The binder covers a patch of the Chryseobacterium killer suppression protein HigA where the target's N-terminal strand runs beside two helices. The patch mixes hydrophobic side chains and accessible backbone with charges of both signs. The 78-residue minibinder meets it with its first and third helices.

Target sequence: MIISFQNKKIREICEDDESGINYLEPEIIQSLKNRLSDFEAAKNMSEIPLGNPTEFSVDKKVYFTIELSKKYKLIFVINNLNLQTSEVLDWTKITRIKITEIHNEQNTSIFT

Starting binder sequence: MNKKQIKGRKKWELRVKIRKLLYKLGPKAGIKEALPIIKKFGITAEQLAEMLELMKEDEESADEIKFFEIVLEIMKKQ

Folding the sequences together gives this model.
């Protein structure tokens, strides 16, 4: 899949282990790398093997979460052009994502 | 890990290495300095073209994008 990032800071955390250790434990950084590797290998969202990927909607905008650990989730959005946000999404049509946030289950966001 | 997961890991790691190199090079290095370094690193024209599309998606600076577009054009002629 095609992976983009909402901002330079989230990209640096995802791509640079040394930047990530200032915000995340090593185990979470490793889990994050595993999820990003799975995204690179996948043709579309239906091929994601781990992390219990889940869609949700806020104000008619679709978001995805994927688990990094029991405490942290990765949040991303669909980045495909002209993909409809109908009641039922076809995950096989999702081939581009934009990573927006790493979320702590204690309602502490590292970024927005 | 299965064969698909190993391939995804290698592809992700290569993407990270290439982006780090390009970020350090352009546009400060100039084309004459950057081109030999890119070739020595083993980056192909196809890999650079793919990274350029990702840089555009990530909204990198216009100066960086233009710099590597020129480098790519030179690499295609060789």
């Amino acid at each position: 899949m095609i992976i983009s990032f909402q901002n330079k800071k989230i990209r640096e955390i995802c791509e640079d282990d040394e930047s990530g250790i200032n915000y995340l434990e090593p185990e979470i950084i490793q889990s994050l790398k595993n999820r990003l590797s799975d995204f690179e290998a996948a043709k579309n969202m239906s091929e994601i093997p781990l992390g219990n990927p889940t869609e949700f909607s806020v104000d008619k905008k679709v978001y995805f979460t994927i688990e990094l650990s029991k405490k942290y989730k990765l949040i991303f959005v669909i980045n495909n052009l002209n993909l409809q946000t109908s009641e039922v999404l076809d995950w096989t049509k999702i081939t581009r994502i934009k990573i927006t946030e790493i979320h702590n289950e204690q309602n502490t966001s590292i970024f927005t | 890990m299965n064969k698909k997961q190993i391939k995804g890991r290698k592809k992700w790691e290569l993407r990270v290495k290439i982006r780090k190199l390009l970020y350090k090079l352009g546009p400060k290095a100039g084309i004459k300095e950057a081109l030999p370094i890119i070739k020595k690193f083993g980056i192909t024209a196809e890999q650079l073209a793919e990274m350029l599309e990702l840089m555009k998606e990530d909204e990198e600076s216009a100066d960086e994008i233009k710099f590597f577009e020129i480098v790519l054009e030179i690499m295609k002629k060789q």

All structures and binding outcomes described here are computed predictions, and none has been measured in an experiment. Each variant is built on the incumbent, the best design so far, and compared with it.

## Variant 1: Y23D/E57D

After Y23D/E57D, the binder is predicted to gain affinity over the starting design. In helix 1, Y23 has no steady partner, whereas D23 forms a salt bridge with target R11. In helix 3, the shorter D57 keeps the salt bridge to target R96 and trades a hydrogen bond to target N79 for contact with S4 and a backbone hydrogen bond to K98.

Two salt bridges disappear, from binder R19 to target E15 and from binder D58 to target R11. The new contacts apparently outweigh these losses, though neither substitution can be credited alone. Both are carried forward.

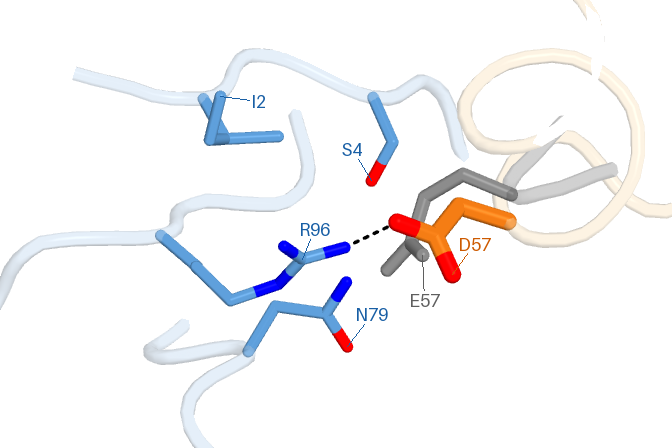
E57D, with the old side chain in gray, the new one in orange, and target I2, S4, N79 and R96 in blue. In every panel, a dashed line is a polar contact in that particular model; the discussion ignores those that don't recur across predictions.

## Variant 2: Q5N/W12F

In the Q5N/W12F variant, the modelled interaction is greatly weakened. In the incumbent's first helix, Q5 only grazes target D38 and L50, while W12 nestles against target I3, F5, E15, L36 and E40. The variant cannot be placed reliably on the target. Phenylalanine may be too small to replace the indole, but Q5N could also contribute. Neither is kept.

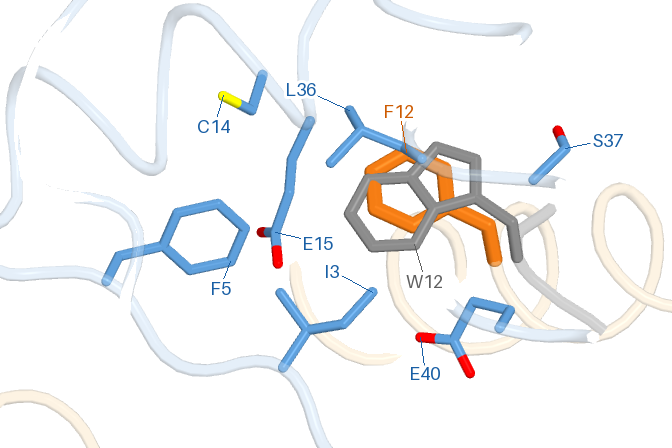
W12F among target I3, F5, E15, L36 and E40.

## Variant 3: W12L

With W12L, predicted binding is far worse than the incumbent's. No dependable bound arrangement emerges, and this time the tryptophan is the only residue changed. Hydrophobicity alone seems insufficient: the site probably needs a broad, flat ring to span target I3, F5 and L36. W12 stays.

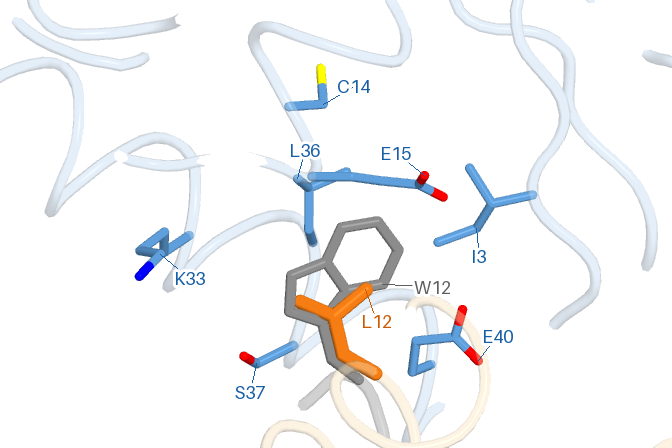
W12L with target I3, E15, L36, S37 and E40.

## Variant 4: D58E

D58E is predicted to be strongly beneficial for binding. Either acid at this helix 3 position lies against target S4 and F5 and hydrogen bonds to the F5 backbone, so its own contacts do not explain the gain.

The differences appear around it. Binder L54 now touches target S4, and binder D57 exchanges its packing against S4 for hydrogen bonds to target S4 and N79. Farther away, binder K20 lets go of target D16. The extra methylene may let helix 3 settle better while still holding the strand. This variant becomes the incumbent.

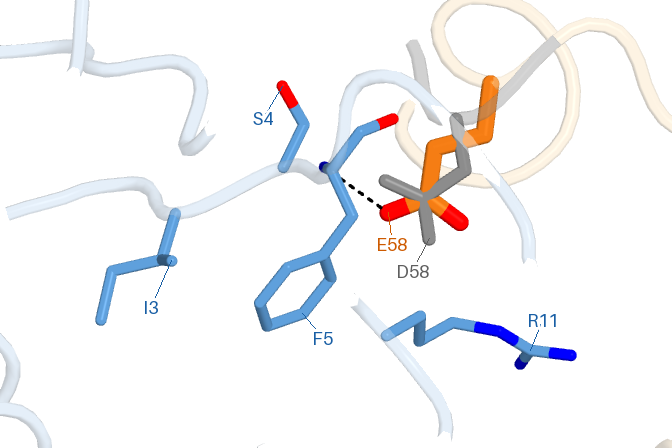
D58E beside target I3, S4, F5 and R11.

## Variant 5: R19D/D23N

For R19D/D23N, the computed verdict is a severely impaired binder. In the incumbent, R19 rests against target R11 despite their like charges, and D23, one turn along helix 1, pairs with the same arginine. An acid at 19 looks attractive on charge alone, yet the variant has no convincing placement. Loss of the long arginine, of the charge at 23, or of both could be responsible. The incumbent stands.

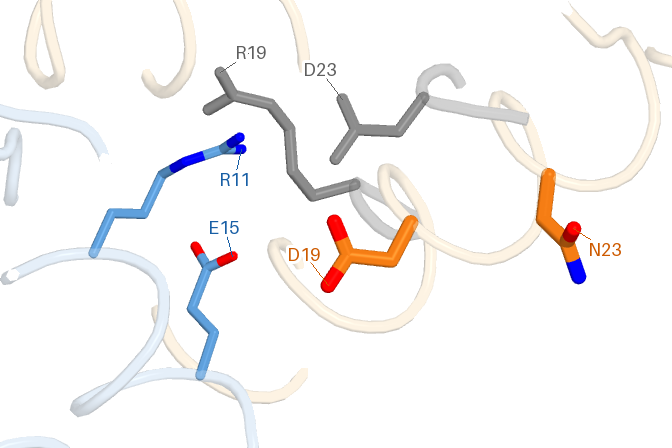
R19D/D23N overlaid on the incumbent's pose, near target R11 and E15.

## Variant 6: K4P/E58Y

K4P/E58Y makes for a much worse binder in the prediction. Binder K4 normally touches target A41 and pairs with target E47, while binder E58 holds the target's F5 backbone. The new contacts are too uncertain to read. Proline removes a charge and may disturb the start of helix 1, and tyrosine may fit poorly against the strand. Both are discarded.

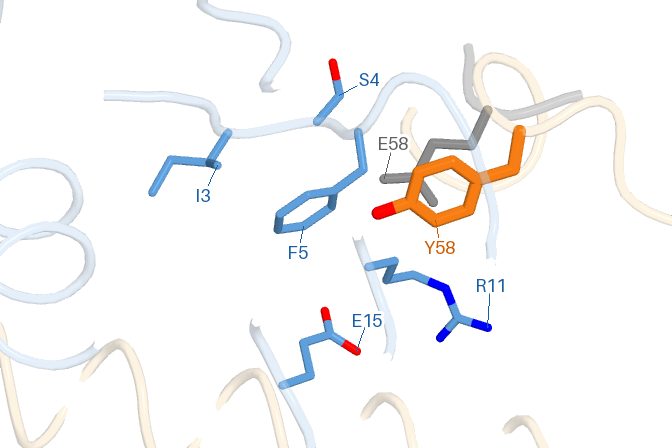
E58Y with target I3, S4, F5, R11 and E15.

## Variant 7: R9Y

After R9Y, the expected affinity is about level with the incumbent's. In helix 1, R9 only brushes target N34 and S37, whereas tyrosine lies against both and hydrogen bonds to N34. Added contacts need not improve binding, perhaps because polar groups like these are already well satisfied by water. R9 is retained.

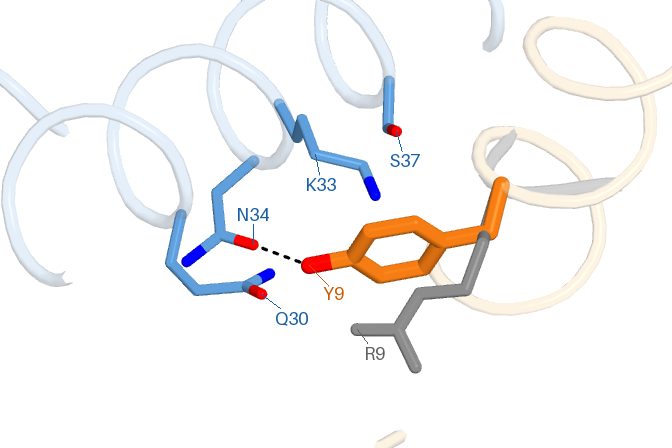
R9Y facing target Q30, K33, N34 and S37.

## Variant 8: K20M/E58L

In the K20M/E58L variant, the predicted interaction is sharply weakened, and no reliable complex forms. Binder K20 makes only marginal contact with target E15, so suspicion falls on position 58, where a leucine side chain cannot hydrogen bond to the target's F5 backbone. With two substitutions at once, that remains an inference. Neither is carried forward.

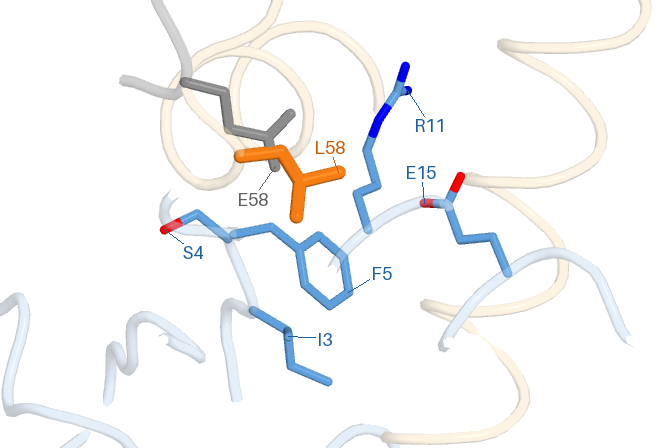
E58L superimposed on the incumbent's pose, with target I3, S4, F5, R11 and E15.

## Variant 9: R15Q

With R15Q, computed binding falls far below the incumbent's. From helix 1, R15 packs against target I3, hydrogen bonds to its backbone, and forms salt bridges with target E15 and E40. Glutamine, shorter and neutral, scarcely reaches any of them.

Helix 3 also loses contacts, those of L54 with target S4 and of D57 with target K98. Binder R19 and K20 pick up target E15 and D16 respectively, evidently without compensating. Arginine's combination of reach, charge and hydrogen bond donors appears to suit this spot, and R15 stays.

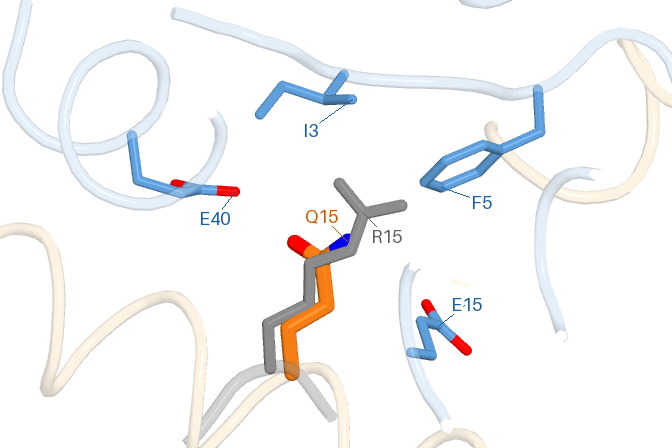
R15Q among target I3, F5, E15 and E40.

## Variant 10: D23Y/L54I

D23Y/L54I is predicted to be roughly neutral for binding. The restored Y23 hydrogen bonds to target R11 in place of the salt bridge, and I54 in helix 3 contacts target I2 where leucine contacts S4. Salt bridges also form from binder R19 to target E15 and from binder E58 to target R11. This charged network seems able to rearrange, which suggests that an acid at 23 is not essential. The incumbent is unchanged.

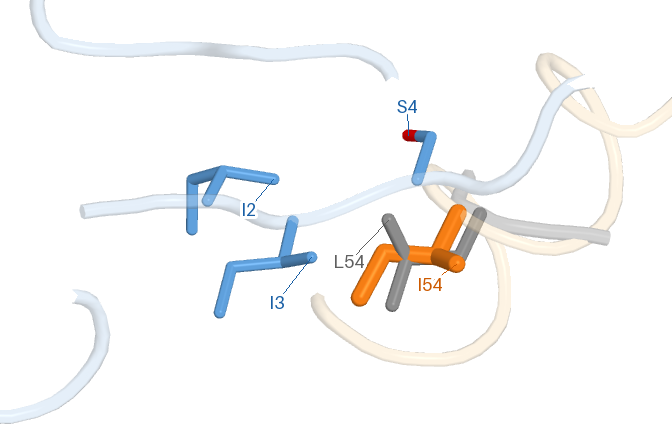
L54I alongside target I2, I3 and S4.

## Variant 11: R19Q

For R19Q, the predicted verdict is a badly impaired binder, with no trustworthy position on the target. This substitution isolates R19, and removing its apparent repulsion with target R11 does not help. Its packing against R11 may matter, as may its charge near target E15, with which it pairs in some designs. The incumbent's contacts do not fully explain so large a loss. R19 is kept.

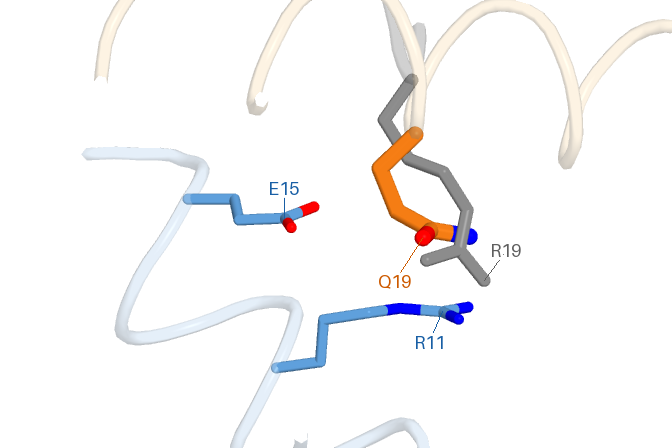
R19Q next to target R11 and E15.

## Variant 12: R15M/R19M

R15M/R19M makes for a far poorer binder as modelled, and its placement is unresolved. Methionine preserves much of each arginine's nonpolar length, but cannot reproduce binder R15's salt bridges or its hydrogen bond to the target's I3 backbone. Together with the glutamine variants, this suggests that the guanidinium matters at one or both positions. Both arginines remain.

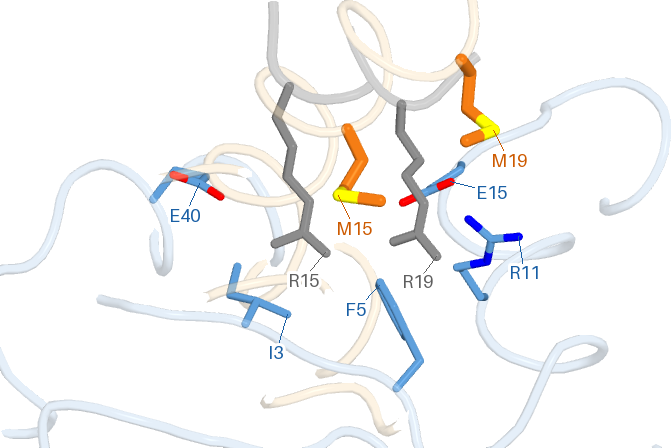
R15M/R19M laid over the incumbent's pose, with target I3, F5, R11, E15 and E40.

## Variant 13: R15K/E58K

After R15K/E58K, the binder is expected to lose much of its affinity, and no clear binding mode remains. Lysine keeps the charge at 15 but lacks arginine's spread of hydrogen bond donors. At 58 it replaces the acceptor for the target's F5 backbone with a positive charge near target R11. Either change could be costly, so lysine at 15 cannot be judged separately. The pair is dropped.

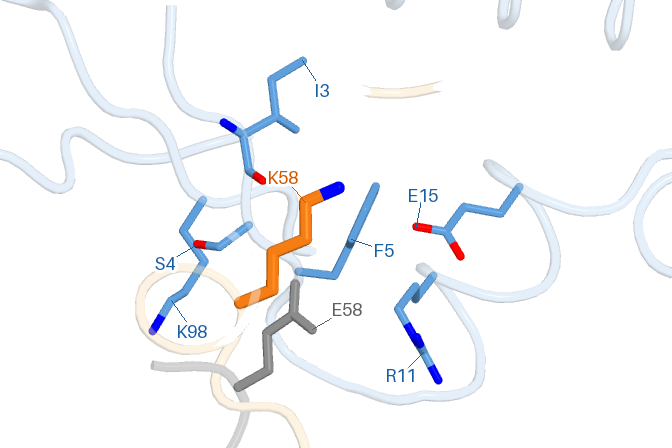
E58K placed on the incumbent's pose, near target S4, F5, R11 and K98.

## Variant 14: G8K/W12G

In the G8K/W12G variant, the computed interaction is much weaker, without a credible bound structure. Binder G8 lies at the edge of contact with target S37, E40 and A41, where lysine might be crowded. Glycine at 12 removes the indole entirely and may loosen helix 1. Given W12L, that loss alone could suffice. The incumbent holds.

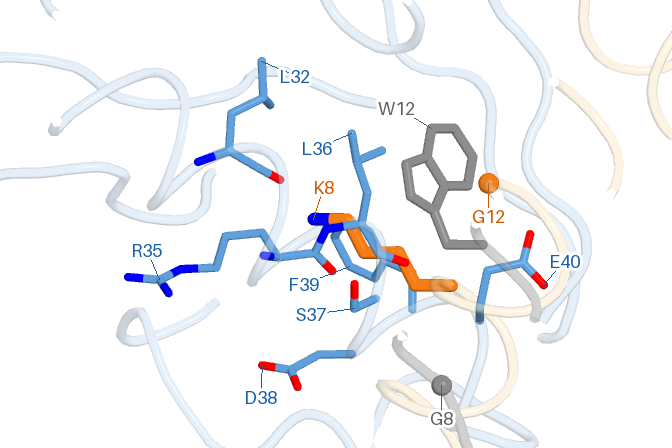
G8K/W12G with target L36, S37, D38 and E40.

## Variant 15: E53Q/L54A

With E53Q/L54A, predicted binding is better than the incumbent's. In helix 3, E53 has no lasting contact, whereas Q53 lies against target I2 and R96. Next door, alanine gives up leucine's packing against target S4 and only skims the strand.

Binder W12 adds contact with target S37, and binder D57 with target N79, while binder K4 leaves target A41. Binder R15 stops packing against target I3, and its salt bridge with target E40 becomes a packing contact. A smaller residue at 54 may let a neutral one at 53 approach the hydrophobic I2, though their effects are not separated. Both enter the incumbent.

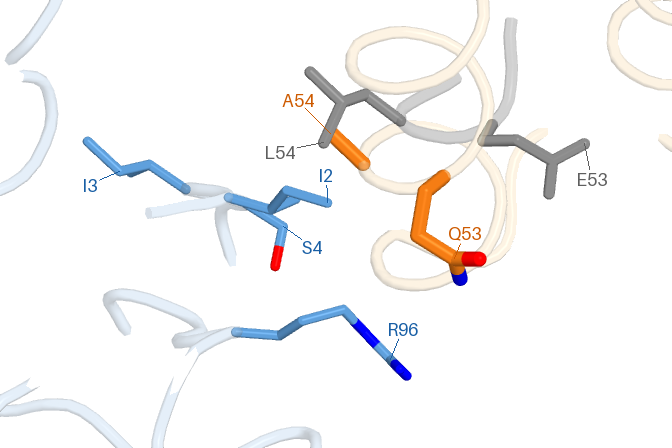
E53Q/L54A beside target I2, I3, S4 and R96.

## Variant 16: G8N/R19E

G8N/R19E is predicted to be highly detrimental to binding, and the complex is too uncertain to interpret. Asparagine adds bulk where binder G8 approaches target S37 and A41. Glutamate at 19 could in principle pair with target R11, but might also repel target E15. The result agrees with the other replacements of R19, although G8N may share the blame. Neither is adopted.

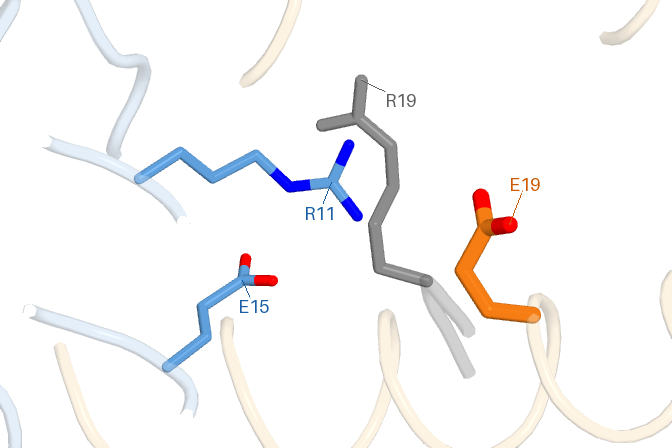
R19E mapped onto the incumbent's pose, beside target R11 and E15.

## Variant 17: D23A/E58L

For D23A/E58L, the modelled verdict is a greatly impaired binder that finds no well-defined seat. Alanine removes the salt bridge to target R11, and leucine the hydrogen bond to the target's F5 backbone. E58L has now fared poorly with two different partners, which points to position 58 without isolating it. Both are rejected.

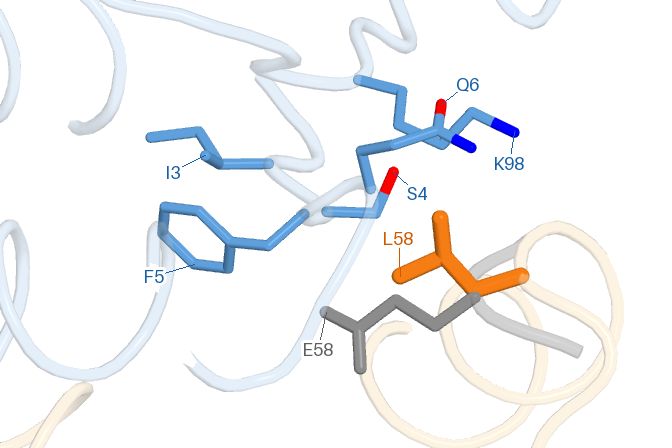
E58L overlaid on the incumbent's pose, with target I3, S4, F5, Q6 and K98.

## The final design

The best design is variant 15, which carries Y23D/E53Q/L54A/E57D/D58E and is predicted to bind far better than the start.

Final binder sequence: MNKKQIKGRKKWELRVKIRKLLDKLGPKAGIKEALPIIKKFGITAEQLAEMLQAMKDEEESADEIKFFEIVLEIMKKQ

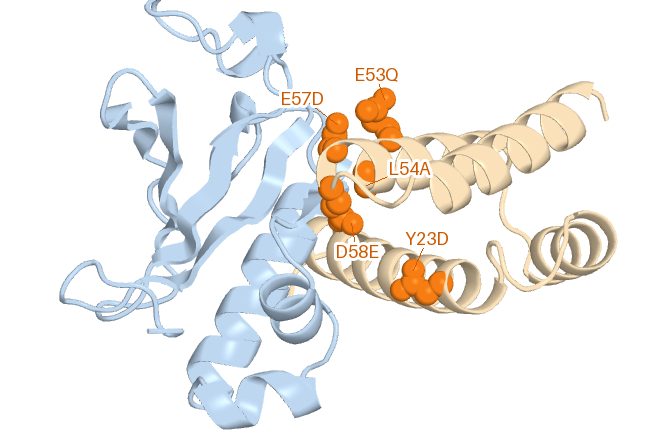
The whole final complex, with the target in pale blue, the binder in pale orange, and side chains that differ from the start as orange spheres.

## What this target wants

On binder helix 1, the predictions favor tryptophan at 12 to cover target I3, F5 and L36, and arginine at 15 to engage the target's I3 backbone and E15. They also favor arginine at 19, despite its closeness to target R11. A single substitution at any of these positions brings a large predicted loss.

On helix 3, they favor an acid at 58 that holds the target's F5 backbone, with glutamate well ahead of aspartate. Aspartate at 57 facing target R96 and N79, glutamine at 53 against target I2, and alanine at 54 are supported only as parts of double substitutions. So is aspartate at 23 in helix 1, where tyrosine is also tolerated alongside L54I. Binder position 9 accepts either arginine or tyrosine.

The predictions argue against shrinking binder W12, neutralizing R15 or R19, or reversing the charge at 19 merely because a like charge sits nearby. Hydrophobic or positive residues at 58 are also disfavored, though each appears only alongside another substitution.